The target was a DUF262 domain-containing protein from Campylobacter.

Target sequence: MTIKAFKDLILYRIAEKNLHRPGDEMLSYETYEAMLKIANDCYPINLICKDGENRLERVFRWINVKGLYLRYPNVPIFDESDAKYKGDDYIDFDEPLNYAVINEVLFRLTLEKIYRQISDEVVSNYIANSKNIVMEQYI

Starting nanobody, numbered sequentially along its chain: QWQLVESGGGLVQAGGSLRLSCTASGFTSTFSSMGWYRQTAGNEREWVAFIYDSGPLFYADSVKGRFTISRDNAKNTVYLQMNSLKPEDTAVYYCAALVYDTEGKSWGQGTPVTVSS

A model of the two together, with the target as the first chain:
């Protein structure tokens, strides 16, 4: 999902909830925090790298391959006036997990538990599917 | 289990000040984020101010320059200093915190603030 499409979808869903639009910088950091929470839960394949710098200092529970680490995802920039804004760039996170990130952000902004439940279901499905990919690529 | 306890709400005249406090009890870990949102009688909700453990501070445009969020780590407490209060600041103010676990975000019972004209 592109940065622009991701922002538009979150703001559309927030508009349904009688919630004042959060500032773009707050939305960027809520999205980043959601990505970190999910990365801690399921170890996203696109964040796996051999570079030990800028790595997440989390337990590598089910990806225990020598010389591999998880890197930090990039903070998405949603402020269209920021010189670093690139709306056509993709969210720096696994495509199958974008829906989990969206719903975790919606949980954090609305405090409605249904969004956390949907996010957790997507994460569980990702874990079930990604084990075979890890076995084929890195073992 | 841990919980958030808000205090400092009440009745104040326009132009006045209040200081809200939010204390985490039974808690020994660090927060990912902590802050305040408010809900008006019309059920309109607004994120007012947040502080992230990494340092960034966020304010709603409606309160910038009037409200200040701060943290006292020794007391495990977050404060919202509200100056130059207006009748439109009348709401129930909720403290919210995210701890780094699967139980996610926690929030308090709310503290009512009424600003009379």
């Amino acid at each position: 999902m592109t940065i622009k499409a991701f922002k538009d979808l979150i703001l559309y869903r927030i508009a349904e909830k009688n919630l004042h639009r959060p500032g773009d910088e707050m939305l960027s950091y809520e999205t980043y925090e959601a990505m970190l929470k999910i990365a801690n839960d399921c170890y996203p394949i696109n964040l796996i790298c051999k570079d030990g710098e800028n790595r997440l200092e989390r337990v590598f529970r089910w990806i225990n391959v020598k010389g591999l680490y998880l890197r930090y995802p990039n903070v998405p920039i949603f402020d269209e006036s920021d010189a670093k804004y690139k709306g056509d760039d993709y969210i720096d996170f696994d495509e199958p997990l974008n829906y989990a990130v969206i719903n975790e952000v919606l949980f954090r902004l609305t405090l409605e538990k249904i969004y956390r439940q949907i996010s957790d279901e997507v994460v569980s499905n990702y874990i079930a599917n990604s084990k075979n990919i890890v076995m084929e690529q890195y073992i | 289990q841990w919980q958030l306890v808000e205090s400092g709400g009440g009745l104040v005249q326009a132009g006045g000040s209040l200081r809200l406090s939010c204390t985490a009890s039974g808690f020994t870990s660090t927060f990912s984020s902590m802050g305040w949102y408010r809900q008006t009688a019309g059920n309109e909700r607004e994120w007012v101010a947040f502080i992230y453990d990494s340092g960034p501070l966020f304010y709603a445009d409606s309160v910038k320059g009037r409200f200040t969020i701060s943290r006292d780590n020794a007391k495990n407490t977050v404060y919202l200093q509200m100056n130059s209060l207006k009748p439109e600041d009348t709401a129930v103010y909720y403290c919210a915190a995210l701890v780094y676990d699967t139980e996610g975000k926690s929030w308090g019972q709310g503290t009512p603030v009424t600003v009379s004209s």

All structures and binding outcomes described here were computed predictions, and none was measured.

The first mutant carried E103H in CDR3. The starting binder had no reliable pose, so its Glu103 had no assignable partners. With histidine present, the predicted hold on the target loosened. The mutant was no easier to place, leaving the loss unexplained, and the start remained the running best.

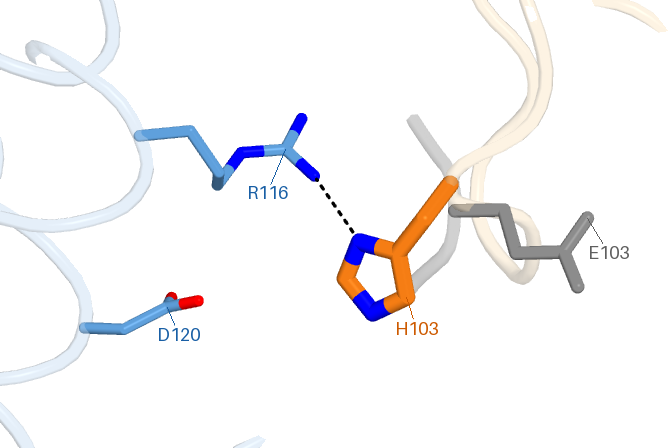
E103H near target Arg116 and Asp120, with the old side chain gray, the new one orange and target residues blue. Dashes in these pictures mark polar contacts in a single prediction; a bond that most other predictions lack is treated as absent in the text.

Next came S32R in CDR1 with G104A in CDR3, again at positions with unknown contacts. The prediction was a probable wash. Adding a positive charge and a methyl group did not settle the pose, and neither was kept.

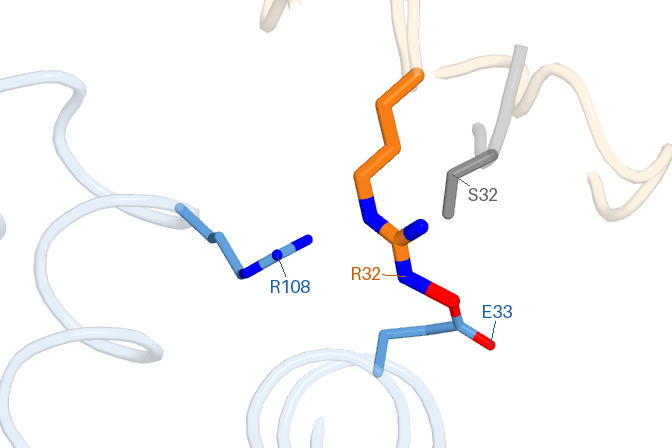
S32R with target Glu33 and Arg108.

The binder was then altered by S33D in CDR1 and K105I in CDR3, where neither old residue had a defined partner. Its predicted grip loosened. Both substitutions made the binder more negative, but without a trustworthy pose I could not blame charge.

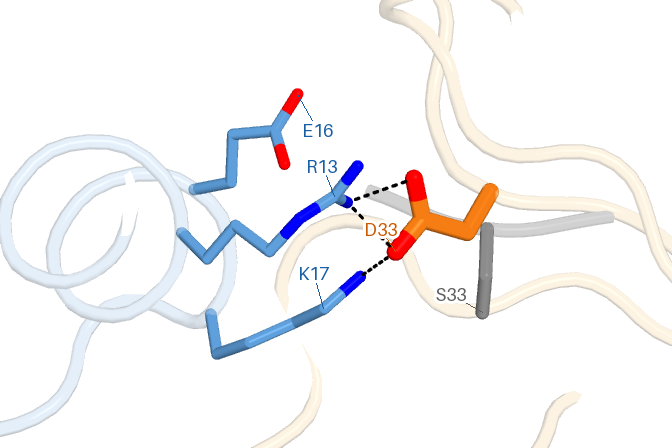
S33D near target Arg13, Glu16 and Lys17, with the old binder laid onto the new pose.

Y52E and F58P in CDR2, with Y100F in CDR3, replaced three aromatic residues whose contacts were undefined. So edited, the binder was expected to bind less strongly. Its placement stayed uncertain, and the loss of two rings from CDR2 was only one possible cause.

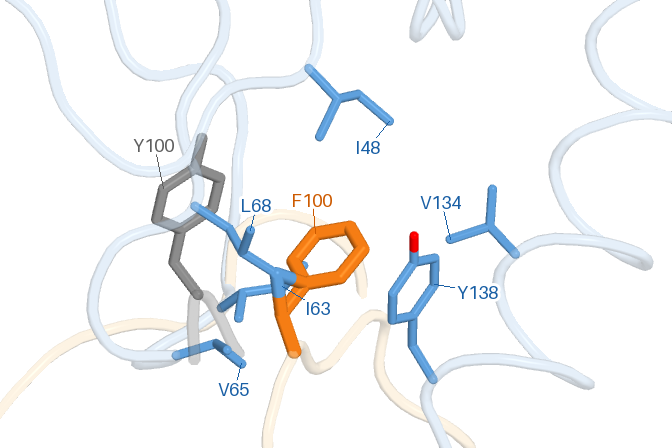
Y100F among target Ile48, Ile63, Val65, Leu68, Val134 and Tyr138, with the old binder laid onto the new pose.

P56I replaced a CDR2 proline that likewise had no assignable contacts. Against the running best, it was predicted to make a far better binder. A credible pose emerged, with the new Ile56 resting against target Tyr29. The branched hydrocarbon probably suited the aromatic ring, and removing proline may also have relaxed the loop. This mutant became the running best.

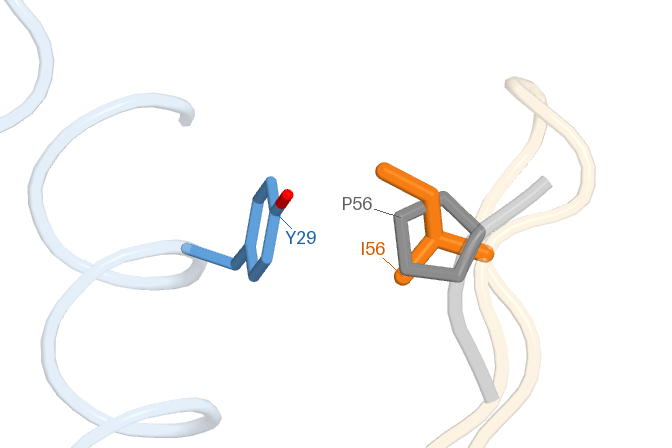
P56I beside target Tyr29.

I56Y then exchanged that isoleucine, the partner of target Tyr29, for tyrosine. With it present, the modelled hold loosened greatly. The binder could no longer be placed reliably, suggesting that a large ring with a polar tip fitted this spot poorly. Isoleucine stayed.

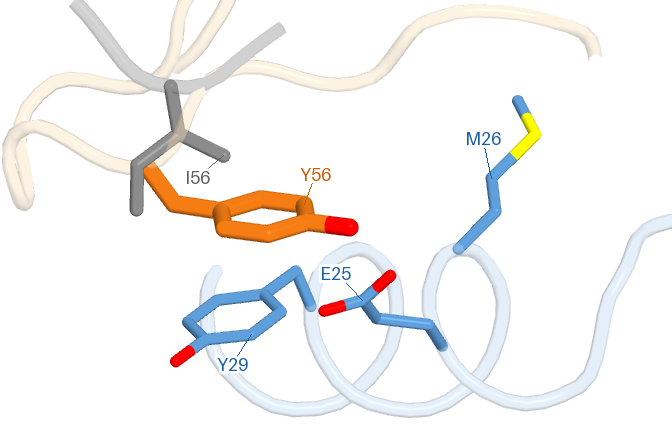
I56Y with target Glu25, Met26 and Tyr29.

The next mutant combined Y100A and E103S in CDR3. Binder Tyr100 had lain against target Lys37 and Asn40, while Glu103 had grazed target Phe107 and Arg116. The prediction was a probable improvement. The alanine only brushed target Arg116, and the serine made no lasting contact. Smaller side chains may have let the loop sit more comfortably, though neither substitution could be credited separately. Both were carried forward.

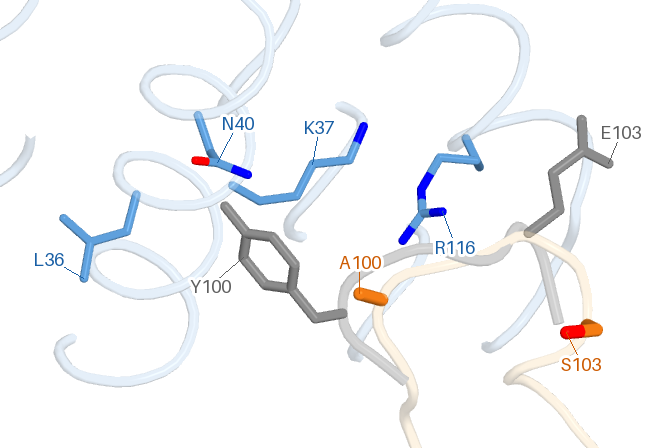
Y100A and E103S with target Leu36, Lys37, Asn40 and Arg116.

The binder was next altered by I56V and F58H in CDR2 and K105L in CDR3. Its Ile56 had touched target Tyr29, its Phe58 had covered target Glu25, Met26 and Tyr29, and its Lys105 had leaned on target Phe107 and Leu111. The predicted grip loosened sharply, and no dependable pose remained. A shorter side chain and a more polar ring plausibly eroded the CDR2 packing, although the lysine replacement could also have contributed.

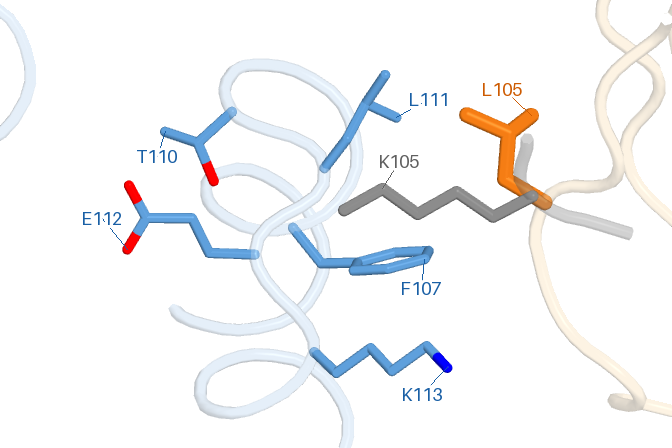
K105L with target Phe107, Thr110, Leu111, Glu112 and Lys113.

L57I changed a CDR2 leucine that had no persistent contact with the target. With this substitution the binder was expected to bind about as strongly. The isoleucine found no partner either. Binder Ser54 gained a hydrogen bond to target Tyr29, apparently worth little, and the running best stood.

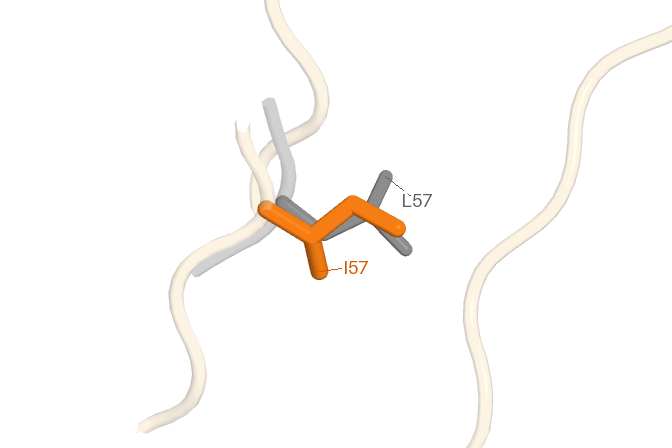
L57I, with no target residue close enough to draw.

S32D replaced a CDR1 serine that also lacked a steady partner. Against the running best, it was predicted to leave binding essentially unchanged. The aspartate stayed clear of the target, which probably explained the tolerance, and the bond from binder Ser54 to target Tyr29 appeared again. This mutant was set aside.

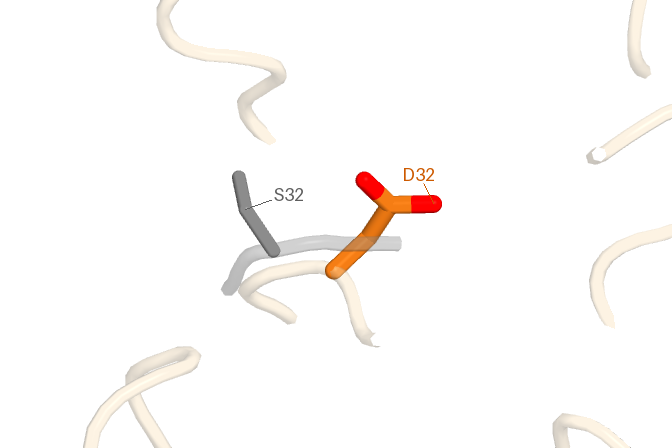
S32D, with no target residue within drawing range.

F50Y and I56L in CDR2 came with L98F in CDR3. Binder Phe50 had rested on target Met26 and binder Ile56 on target Tyr29, while binder Leu98 had skimmed target Glu30, Arg108 and Leu111. With all three present, the computed hold was far looser. The tyrosine met target Met26 and Glu30, the leucine retained target Tyr29, and the phenylalanine reached target Phe107 and Arg108. However, the pose shifted. Despite new hydrogen bonds elsewhere, binder framework residues Asn43, Glu44 and Arg45 lost contacts with the target loop at Asn18 and His20. The added bulk may have levered the binder off that loop.

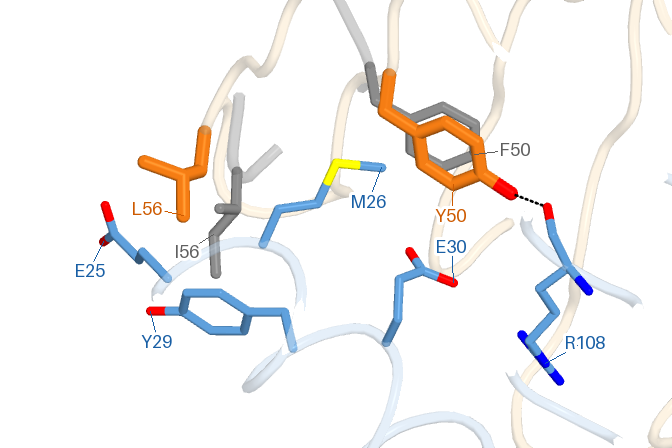
F50Y and I56L with target Glu25, Met26, Tyr29, Glu30 and Arg108.

F31I and S32D changed neighbouring CDR1 residues, neither in regular contact with the target. The pair was predicted to be a wash. Binder Asp32 now formed a salt bridge with target Arg108, but such a pairing may barely repay the cost of shedding water. The running best was unchanged.

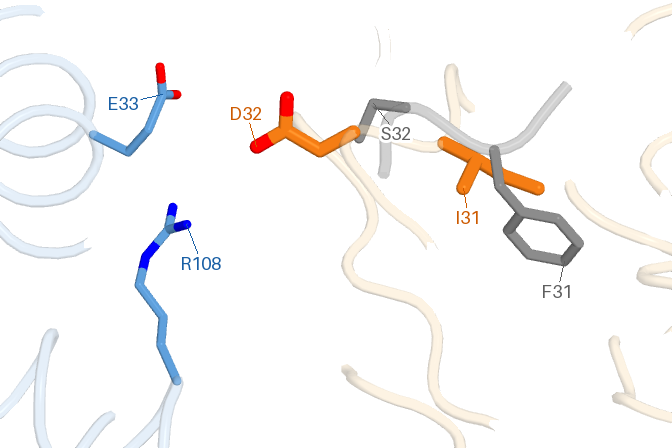
S32D and F31I with target Glu33 and Arg108.

The binder was then altered by S32D and S33G in CDR1 and L57I in CDR2, all at positions without stable target contacts. Its predicted grip tightened, and this mutant became the running best. None of the new residues engaged the target steadily, and the hydrogen bond gained between binder Ser54 and target Tyr29 had also appeared in neutral mutants, so the contacts did not explain the gain. Since S32D and L57I had each been neutral alone, the glycine's backbone freedom or the combination may have mattered.

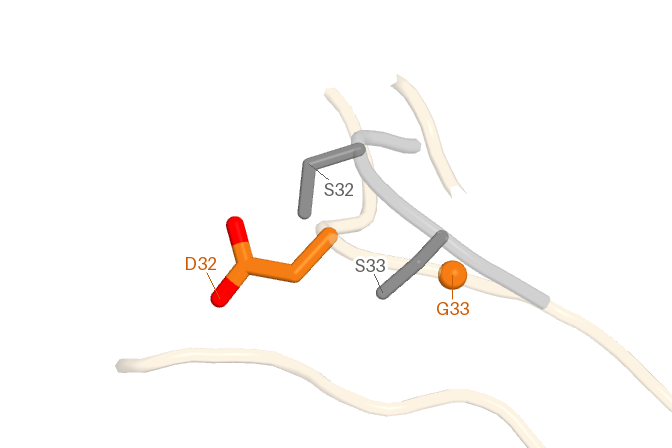
S32D and S33G, with no target residue near enough to show.

I56F in CDR2 was combined with L98Y and S103E in CDR3. The old isoleucine had sat against target Tyr29, the leucine against target Arg108, and the serine had just reached target Lys113. So edited, the binder was expected to bind less strongly. The phenylalanine spread over target Tyr29, Tyr32 and Val75, the tyrosine hydrogen-bonded to target Glu30 and the Arg108 backbone, and the glutamate still grazed target Lys113. But the pose moved, bringing binder Asp32 near the like charge of target Glu104. Binder Arg45 traded its bonds to the backbone of target Asn18, His20 and Thr110 for a bond to that of Leu109. These costs probably outweighed the richer local packing.

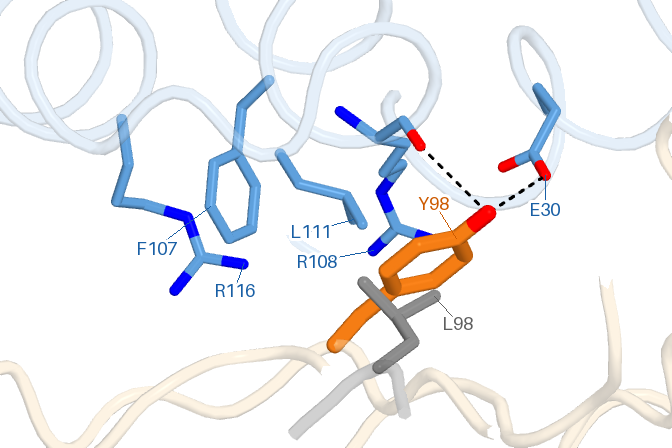
L98Y with target Glu30, Phe107, Arg108, Leu111 and Arg116.

S54R in CDR2 and V99A in CDR3 replaced the serine bonded to target Tyr29 and a valine that brushed target Arg116. Against the running best, predicted binding was about the same. Neither new residue held a contact, while binder Glu44 gained a hydrogen bond to target His20. The lost contacts seemed either minor or compensated, and the pair was not kept.

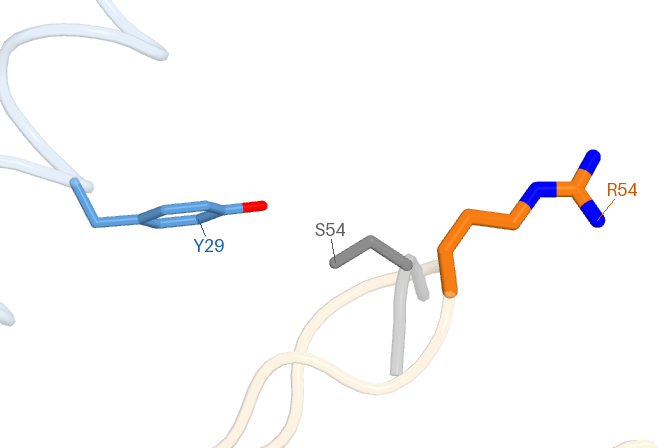
S54R beside target Tyr29.

A100S changed a CDR3 alanine whose backbone hydrogen-bonded to target Arg116. With serine present, the modelled hold stayed much as it was. The bond survived, presumably because it needed only the main chain, and alanine was retained.

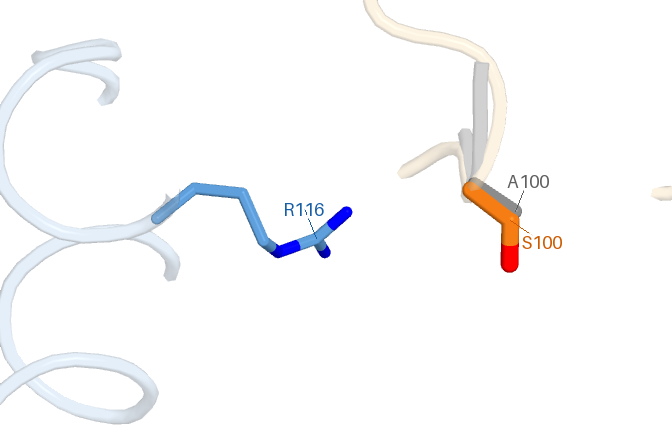
A100S beside target Arg116.

I56L in CDR2 was paired with G104A in CDR3. The isoleucine had pressed on target Tyr29, and the glycine had lightly touched target Lys113. The prediction was a large impairment, with no reliable pose. Leucine's different branching may have spoiled the fit, or the loop may have needed glycine. G104A had been in a neutral mutant earlier, but that binder had no settled pose to lose.

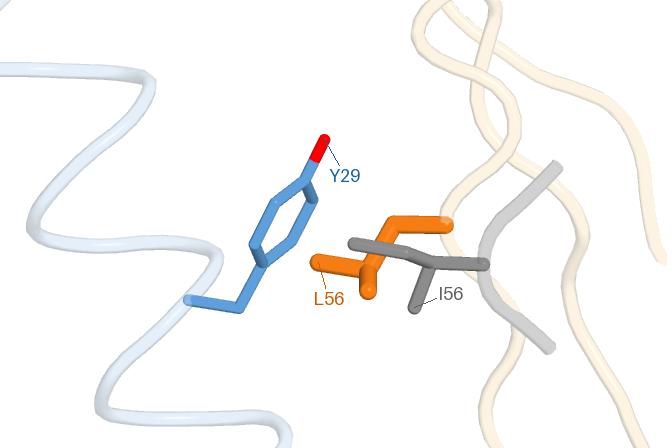
I56L beside target Tyr29.

I56L was also combined with F58M in CDR2 and T102S in CDR3. Binder Ile56 and Phe58 had contacted target Tyr29 and Met26, respectively. Binder Thr102 had nestled against target Phe107 and Lys113, its backbone hydrogen-bonding to that lysine. Thus altered, the binder had a far looser predicted grip and could not be placed with confidence. Reshaping three packing residues at once was probably too much. Every mutant containing I56L fared far worse, although it was never tested alone.

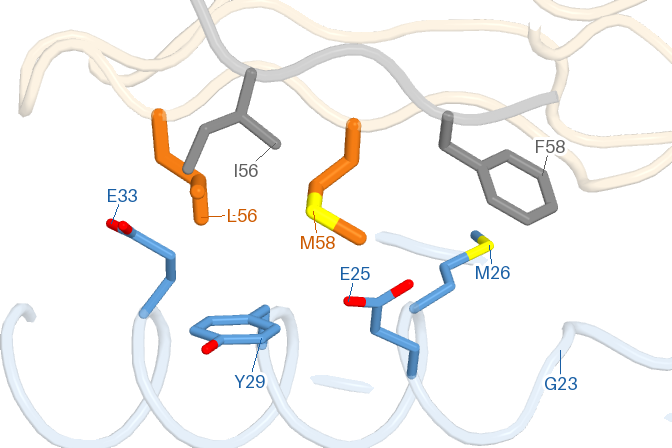
F58M and I56L with target Gly23, Glu25, Met26, Tyr29 and Glu33.

The best design overall carried S32D, S33G, P56I, L57I, Y100A and E103S. It was predicted to bind far better than the start, with moderate confidence in its interface.

Final sequence: QWQLVESGGGLVQAGGSLRLSCTASGFTSTFDGMGWYRQTAGNEREWVAFIYDSGIIFYADSVKGRFTISRDNAKNTVYLQMNSLKPEDTAVYYCAALVADTSGKSWGQGTPVTVSS

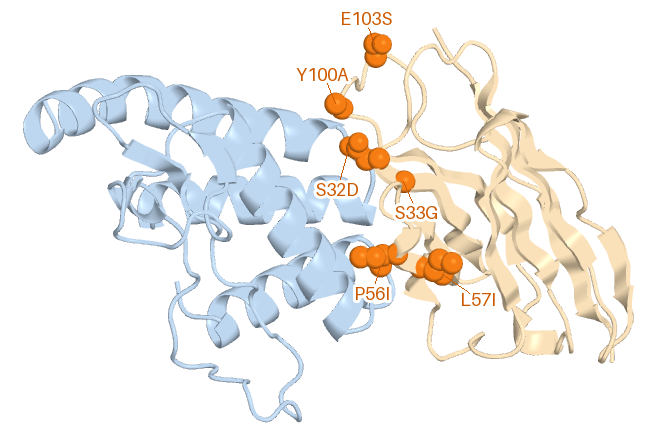
The whole final complex, with the target pale blue, the binder pale orange and side chains that differ from the start as orange spheres.

The predictions favored a binder whose CDR2 fitted closely against the target's helical Met26, Tyr29 and Glu30. The clearest preference was for isoleucine at binder position 56, against target Tyr29. It far outperformed proline and tyrosine in direct comparisons, and combinations containing valine, leucine or phenylalanine there all lost ground. Beside it, binder Phe58 covered target Met26, and binder Tyr52 lay against target Tyr29 and hydrogen-bonded to target Glu30. Aromatic residues seemed preferable at both positions, though neither was varied alone.

In CDR3, the predictions favored modest side chains: Leu98 against target Arg108, Thr102 against target Phe107 and Lys113, and alanine or serine at position 100, whose backbone bonded to target Arg116. The framework carried much of the rest. Binder Asn43 through Glu46 ran along the target loop at Asn18 and His20, binder Trp47 lay among target Leu19, Met26, Leu109 and Leu111, and binder Trp107 also met that last leucine. The predictions argued against adding rings at binder position 98 while changing position 56, since both such mutants shifted the pose and lost framework backbone bonds. An extra hydrogen bond or salt bridge was not by itself enough to improve predicted binding.